Side-chain substitutions in a nanobody against anaerobic ribonucleoside-triphosphate reductase activating protein

The target, anaerobic ribonucleoside-triphosphate reductase activating protein: MRYSYPQETLTEVPGEISLALSISGCDLGCKGCHSTETWNPNFGTELDEREMKRLLQKHKFCTCVVFYGGEWDIDNLQKMITMCHFYNKKVCLYTGRDLNYFSSDFLQSLDYIKVGKYIKELGGLQSRQTNQKFYDLYNNKEVIFYQ

The starting nanobody, numbered sequentially along its chain: QVQLVESGGGLVQAGGSLRLSCAASGNGIVRQSAGWYRQTPGSQRELVATIERGPGGGAGNTNYVDSVKGRFTISGDNAKNTVYLQMSSLKPEDTAVYYCNLKVWDLETVKEPEYWGQGTQVTVSS

Predicted structure:
Amino acid sequence: MRYSYPQETLTEVPGEISLALSISGCDLGCKGCHSTETWNPNFGTELDEREMKRLLQKHKFCTCVVFYGGEWDIDNLQKMITMCHFYNKKVCLYTGRDLNYFSSDFLQSLDYIKVGKYIKELGGLQSRQTNQKFYDLYNNKEVIFYQ
Amino acid sequence: QVQLVESGGGLVQAGGSLRLSCAASGNGIVRQSAGWYRQTPGSQRELVATIERGPGGGAGNTNYVDSVKGRFTISGDNAKNTVYLQMSSLKPEDTAVYYCNLKVWDLETVKEPEYWGQGTQVTVSS
């Protein structure tokens, strides 16, 4: 499993200071995707237990880790999720899959999830026409990003 | 649809121990809280213990009825989608049918349905 573009952000998960990681190897082929270099599974830096620990220690003020993808390598994604929780970080998955792609056991391990394929004409979470949904699994609510 | 299967009941001597299990199945749902209740013939169902969802789906706040504090422990295993009640120092007064209760959030319907198991008998002999 490889990652790129580590970034601290306040906008991906409302109420969290997030470390966002783009996970390489996406096979959805979304039209208008601006991160097509990450479709190559060999792009980026290897994300193993040592590297995840280094990131969590470097970004110790983050409250949440956001994975952009990674469900195509779900066993390794689950290992990284478990490690984030060991370091007292919440976890969010941003995925282009629908909820029915995931087992309830996997969903149970998340604190937040954004689902829905990116469709340029519908826009992302900030669009009133979006097909995407963001769920706060910690507080049992759907979070609406648009006005 | 959620299905609950309780197990681990039986006959035990006073002072003994049992571990009750409640396994849940279903898709597109997230467990928000779970609990164990018990009932004797002619009485209302009594709360025994609850566990709330914590960070990462782990164990959050727990609550116990006073009569079981220090003797019973509620816990969860997310990998098995199972909730446990570890019962120790059992007394004849603990004899009852034990029911698992699960409150979930159904992400597709945005509803919070509640499910009950069929019950498992615990009998503590003196």

All structures and binding effects here are computed predictions, not measurements.

Round 1. G28F adds an aromatic ring to CDR1 of the starting design, our reference, which has no reliable pose and so no assignable contacts. Carrying G28F, the binder is predicted to bind about as before, and the reference stands. Phe28 lies against target Leu99 and Asn100, and its backbone hydrogen-bonds to Ser104, but these contacts bring no clear gain.

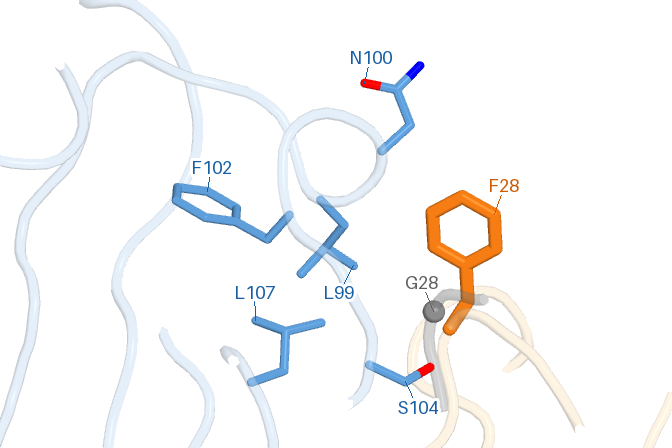
G28F near target Leu99, Asn100 and Ser104, with the old side chain gray, the new one orange and target residues blue. The close-ups each come from a single predicted structure, whose polar contacts are dashed; the text goes by what most predictions agree on, which may be fewer bonds.

Round 2. R53G strips a long, positive side chain from CDR2. The model gives impaired binding for R53G. The pose remains uncertain, so contacts cannot explain the decline.

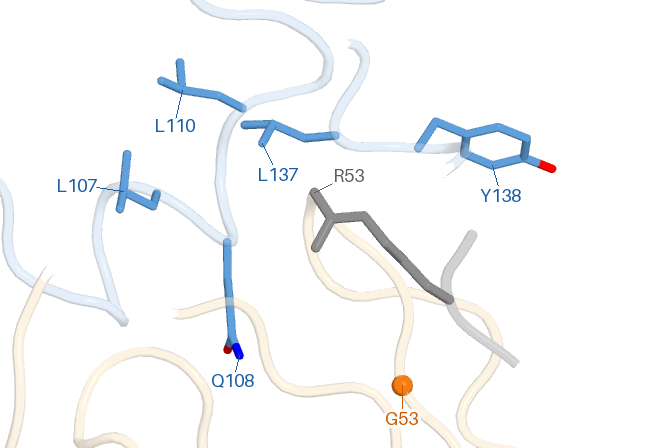
R53G with target Gln108, Leu110 and Leu137.

Round 3. V30A/G54M/L107V shortens hydrophobic side chains in CDR1 and CDR3 and adds one in CDR2. On this prediction, the trio would weaken binding. No dependable pose emerges, and no single substitution can be blamed.

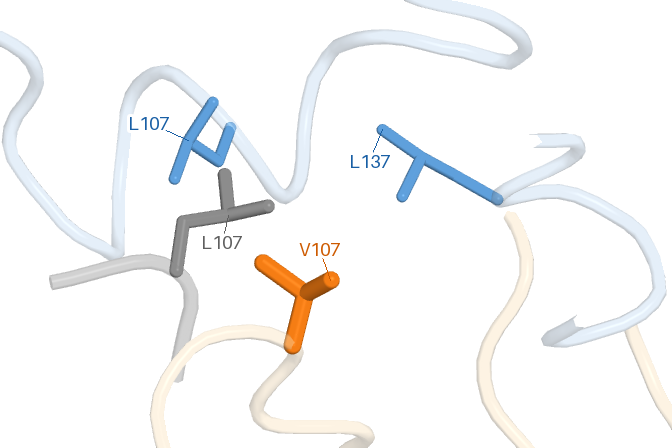
The binder's L107V with target Leu107 and Leu137, the old binder laid onto the new pose.

Round 4. L107R exchanges a CDR3 leucine for a charged residue. Its predicted effect on binding is unfavorable. The binder still lacks a clear placement, though the result suggests that the nonpolar leucine is useful.

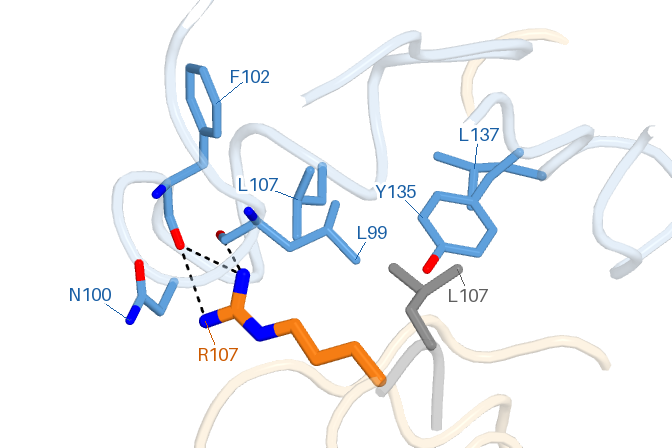
The binder's L107R with target Leu99, Tyr135 and Leu137.

Round 5. R53M keeps a long side chain in CDR2 but removes its charge. With R53M, the binder is expected to bind less readily. The pose is unresolved, but length alone apparently cannot replace arginine.

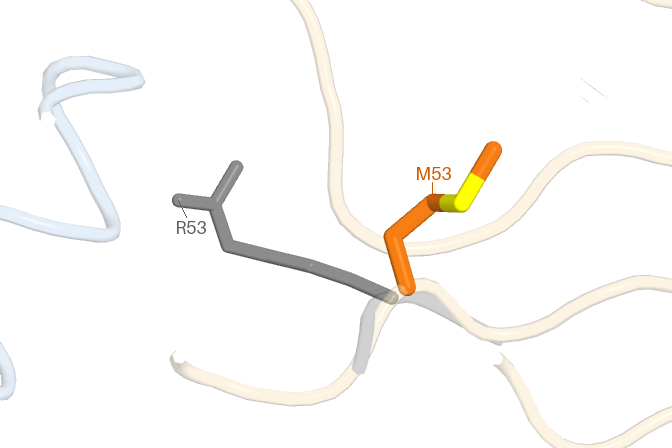
R53M, the old binder laid onto the new pose, with no target residue close enough to draw.

Round 6. V30L lengthens a hydrophobic CDR1 side chain by one carbon. Modeled binding is impaired. Size or branching may matter here, but there are no trustworthy contacts to check.

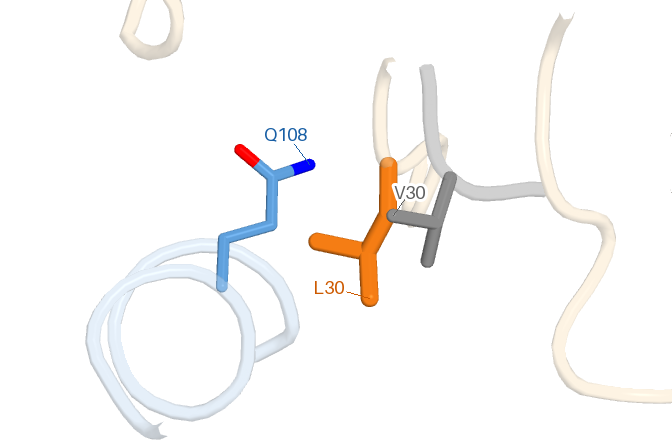
V30L near target Gln108, the old binder laid onto the new pose.

Round 7. V30N/R53M/P55W puts an amide in CDR1, and methionine and a bulky ring in CDR2. The prediction is that binding would be weaker, again without a settled pose. R53M is already unfavorable alone, so we learn little about its companions.

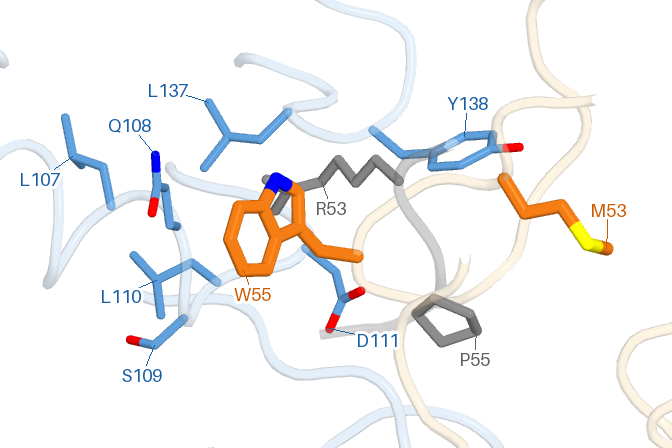
P55W and R53M with target Gln108, Leu110, Asp111 and Tyr138.

Round 8. R53Q offers a neutral hydrogen-bonding group in place of arginine. The computed effect on binding is unfavorable. No firm pose appears, but the shorter amide seems a poor stand-in for arginine's guanidinium group.

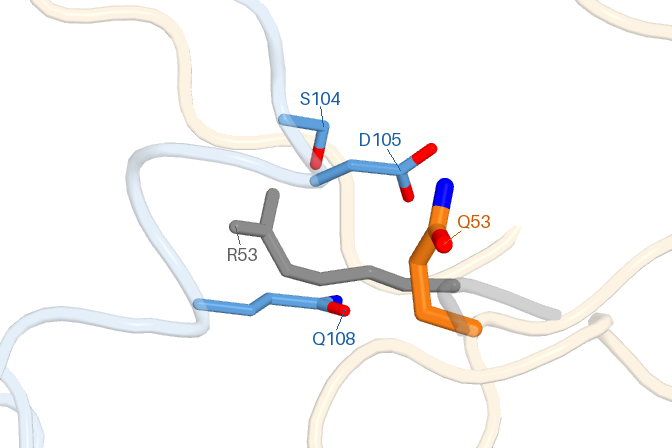
R53Q with target Ser104, Asp105 and Gln108, the old binder laid onto the new pose.

Round 9. R53N/G56S/E112D places two small polar residues in CDR2 and shortens an acidic one in CDR3. So altered, the binder is predicted to bind less readily, and the starting design remains the reference. With the pose undetermined, losing Arg53 is a plausible but unisolated cause.

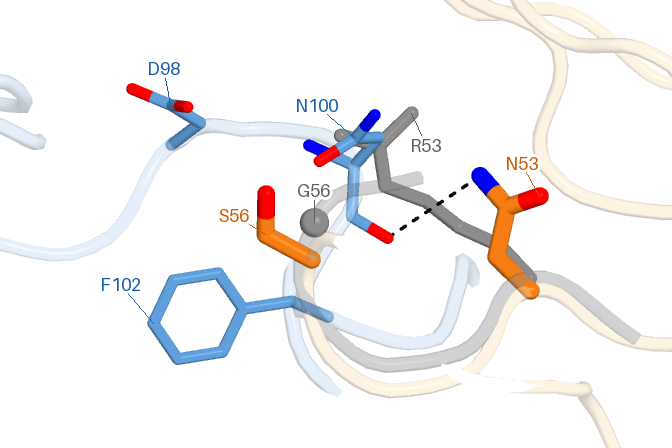
G56S and R53N with target Asp98, Asn100 and Phe102, the old binder laid onto the new pose.

Round 10. G28F/Q32K/W105F combines a ring and a positive charge in CDR1 with a smaller aromatic in CDR3. The model gives greatly improved binding, and this variant becomes the reference. It has a defined pose: Phe28 touches target Leu99 and Asn100 and bonds through its backbone to Ser104, Lys32 rests on Asn140, and Phe105 lies against Tyr135, Leu137, Asn140 and Lys141. Phenylalanine may fit that partly hydrophobic patch better than tryptophan. Since G28F alone changes little, the gain probably needs Q32K, W105F or both, but we cannot divide the credit.

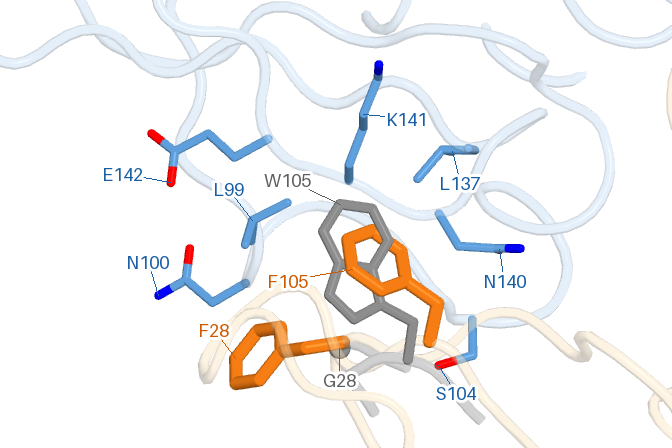
W105F and G28F with target Leu99, Asn100, Leu137, Asn140 and Lys141.

Round 11. G56R/F105Y/L107H alters CDR2 and CDR3. In the reference, the Gly56 backbone hydrogen-bonds to target Asp111 and Phe105 covers the patch around Leu137. Binder Leu107 touches target Leu99, Tyr135 and Leu137, with a backbone hydrogen bond to Tyr135. On this prediction, the substitutions would make binding much weaker. The defined pose disappears. Adding polarity at two hydrophobic contacts may be responsible, although Arg56 could also contribute.

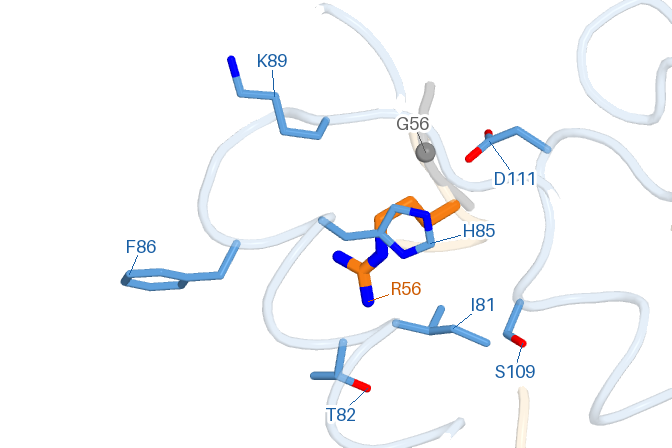
G56R with target His85, Ser109 and Asp111, the variant laid onto the earlier design's pose.

Round 12. V30Q replaces a CDR1 valine that nestles against target Leu107, Gln108 and Leu137. The predicted effect on binding is strongly unfavorable, and the binder can no longer be placed reliably. A long polar side chain probably suits the two leucines poorly. Because V30L also hurts the starting design, valine's compact shape seems to count alongside its hydrophobicity.

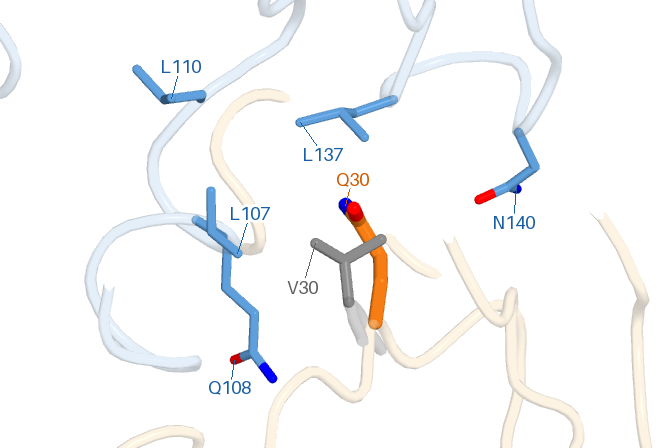
V30Q with target Leu107, Gln108 and Leu137.

Round 13. G26N/G57L/F105I changes all three loops. The Gly26 backbone hydrogen-bonds to target Ser104, Gly57 grazes Gln108 and Asp111, and Phe105 spans Tyr135, Leu137, Asn140 and Lys141. With these substitutions, the binder is expected to bind far less readily. No credible pose survives. Either glycine may permit a necessary backbone shape, or isoleucine may cover less surface than the flat ring; this round cannot distinguish these causes.

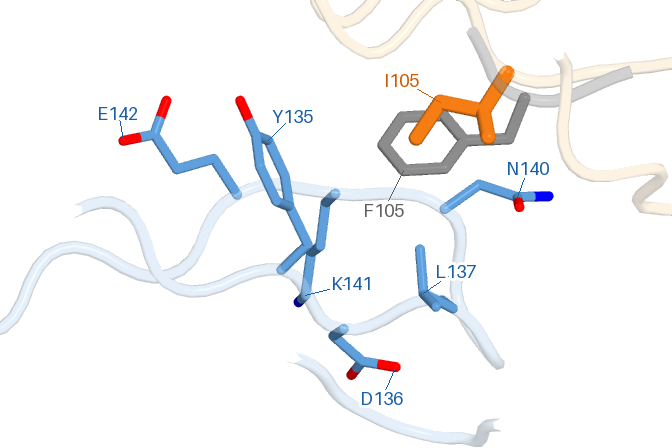
F105I with target Tyr135, Leu137, Asn140 and Lys141.

Round 14. I29A/K32R/R53K trims one side chain and swaps two basic ones. The Ile29 backbone hydrogen-bonds to target Ser104, Lys32 touches Asn140, and Arg53 hydrogen-bonds to the backbone of Gln108, Leu110 and Leu137. Modeled binding is severely impaired, and the pose becomes uncertain. Lysine keeps the charge but may not bridge several backbone carbonyls as arginine can. That fits the earlier losses at position 53, though I29A and K32R remain suspects.

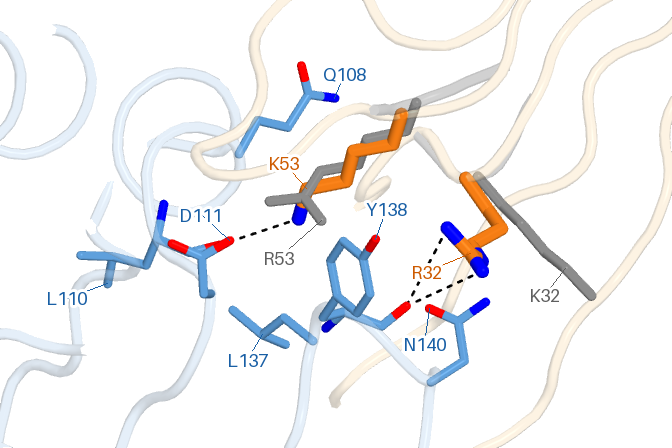
R53K and K32R with target Gln108, Leu110, Leu137 and Asn140.

Round 15. L107S puts a small polar residue where the binder's leucine meets target Leu99, Tyr135 and Leu137. The prediction is that binding would be much weaker. No stable placement is found. Serine could still make the backbone hydrogen bond to Tyr135, so lost hydrophobic packing is the likelier reason, consistent with the unfavorable L107R.

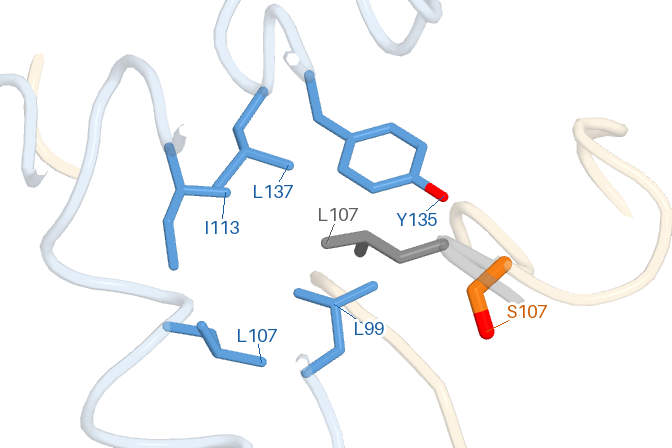
The binder's L107S with target Leu99, Tyr135 and Leu137.

Round 16. F105Y adds one hydroxyl to the ring that contacts target Tyr135, Leu137, Asn140 and Lys141. Its computed effect on binding is strongly unfavorable. Tyr105 keeps Asn140 and Lys141 and hydrogen-bonds to the Glu142 backbone, but leaves Tyr135 and Leu137. Binder Gly57 also gains a backbone-to-backbone hydrogen bond with target Gln108. The new bonds apparently cannot repay the lost hydrophobic contact, and F105Y alone could account for the decline in round 11.

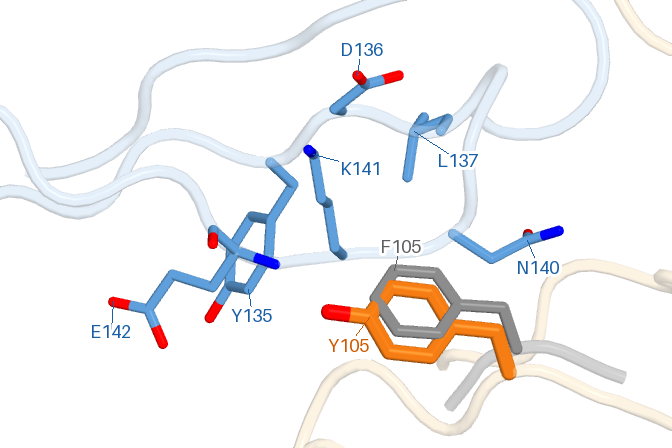
F105Y with target Tyr135, Leu137, Asn140, Lys141 and Glu142.

Round 17. I29L moves a branch point in a CDR1 residue whose backbone hydrogen-bonds to target Ser104. Carrying I29L, the binder is predicted to bind far less readily. Leu29 loses that bond and only brushes Ser104 and Gln108. Binder Val30 loses target Leu107 and Gln108, and Phe105 loses Tyr135, while framework Asn78 picks up Gln108. Isoleucine probably holds CDR1 in shape, so that even an isomer shifts the interface.

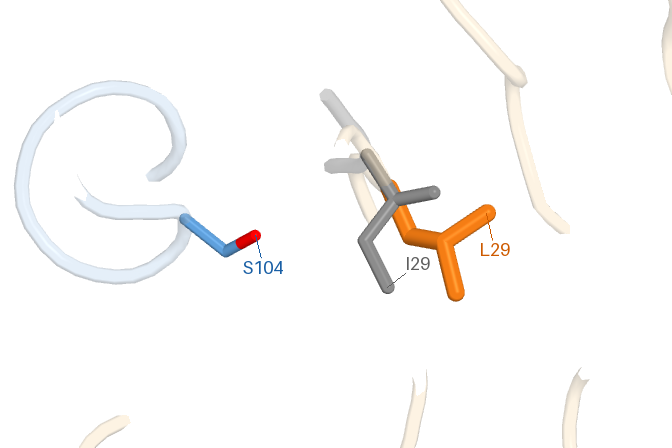
I29L beside target Ser104.

Round 18. F28S replaces the CDR1 ring that lies on target Leu99 and Asn100, in a residue whose backbone bonds to Ser104. The model gives improved binding, and this variant becomes the reference. Ser28 keeps the Leu99 contact and the backbone bond, giving up Asn100. The ring therefore looks dispensable, in keeping with round 1. Serine may fit this spot more easily, but the contacts do not explain the gain.

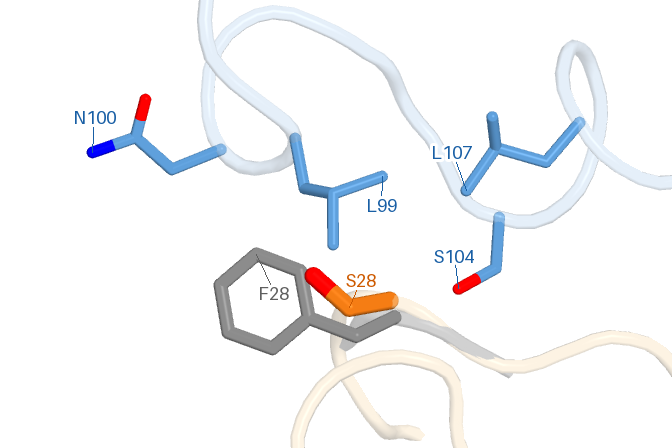
F28S with target Leu99, Asn100 and Ser104.

The best design overall is G28S/Q32K/W105F. It is predicted to bind far better than the start, with moderate confidence in its interface.

Its sequence: QVQLVESGGGLVQAGGSLRLSCAASGNSIVRKSAGWYRQTPGSQRELVATIERGPGGGAGNTNYVDSVKGRFTISGDNAKNTVYLQMSSLKPEDTAVYYCNLKVFDLETVKEPEYWGQGTQVTVSS

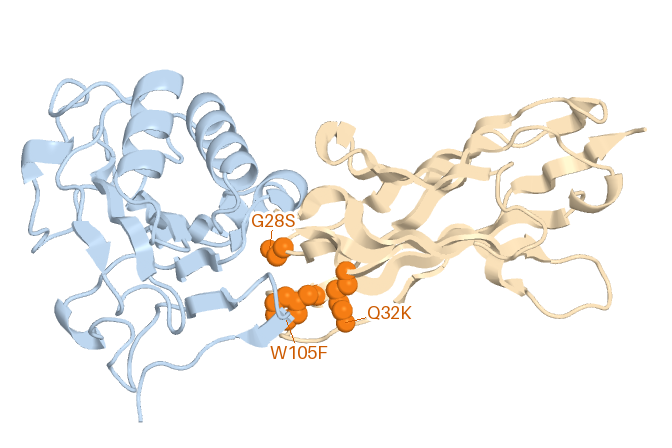
The final complex, with the target pale blue, the binder pale orange and side chains that differ from the start as orange spheres.

For this target, the predictions favor hydrophobic side chains of particular shapes gathered around its Leu137. Binder position 30 prefers a compact valine, which also meets target Leu107 and Gln108. Position 105 prefers phenylalanine, reaching Tyr135, Asn140 and Lys141, and position 107 prefers leucine, reaching Leu99 and Tyr135.

Backbone hydrogen bonds surround this core. Binder Arg53 engages the main chain of target Gln108, Leu110 and Leu137, and every variant replacing it fares worse. The backbones of binder Gly26, Ser28 and Ile29 bond to target Ser104, and that of Arg31 to Gln108. Here the predictions favor isoleucine at 29 and serine over phenylalanine at 28. Binder Lys32 and Val110 add contacts with target Asn140 and Glu142, respectively, though neither is tested alone.

The predictions argue against polar or charged side chains at binder positions 30, 105 and 107, and against trading hydrophobic packing for an extra hydrogen bond. They also warn against assuming that a similar residue will do: V30L, I29L and F105Y each weaken modeled binding on their own.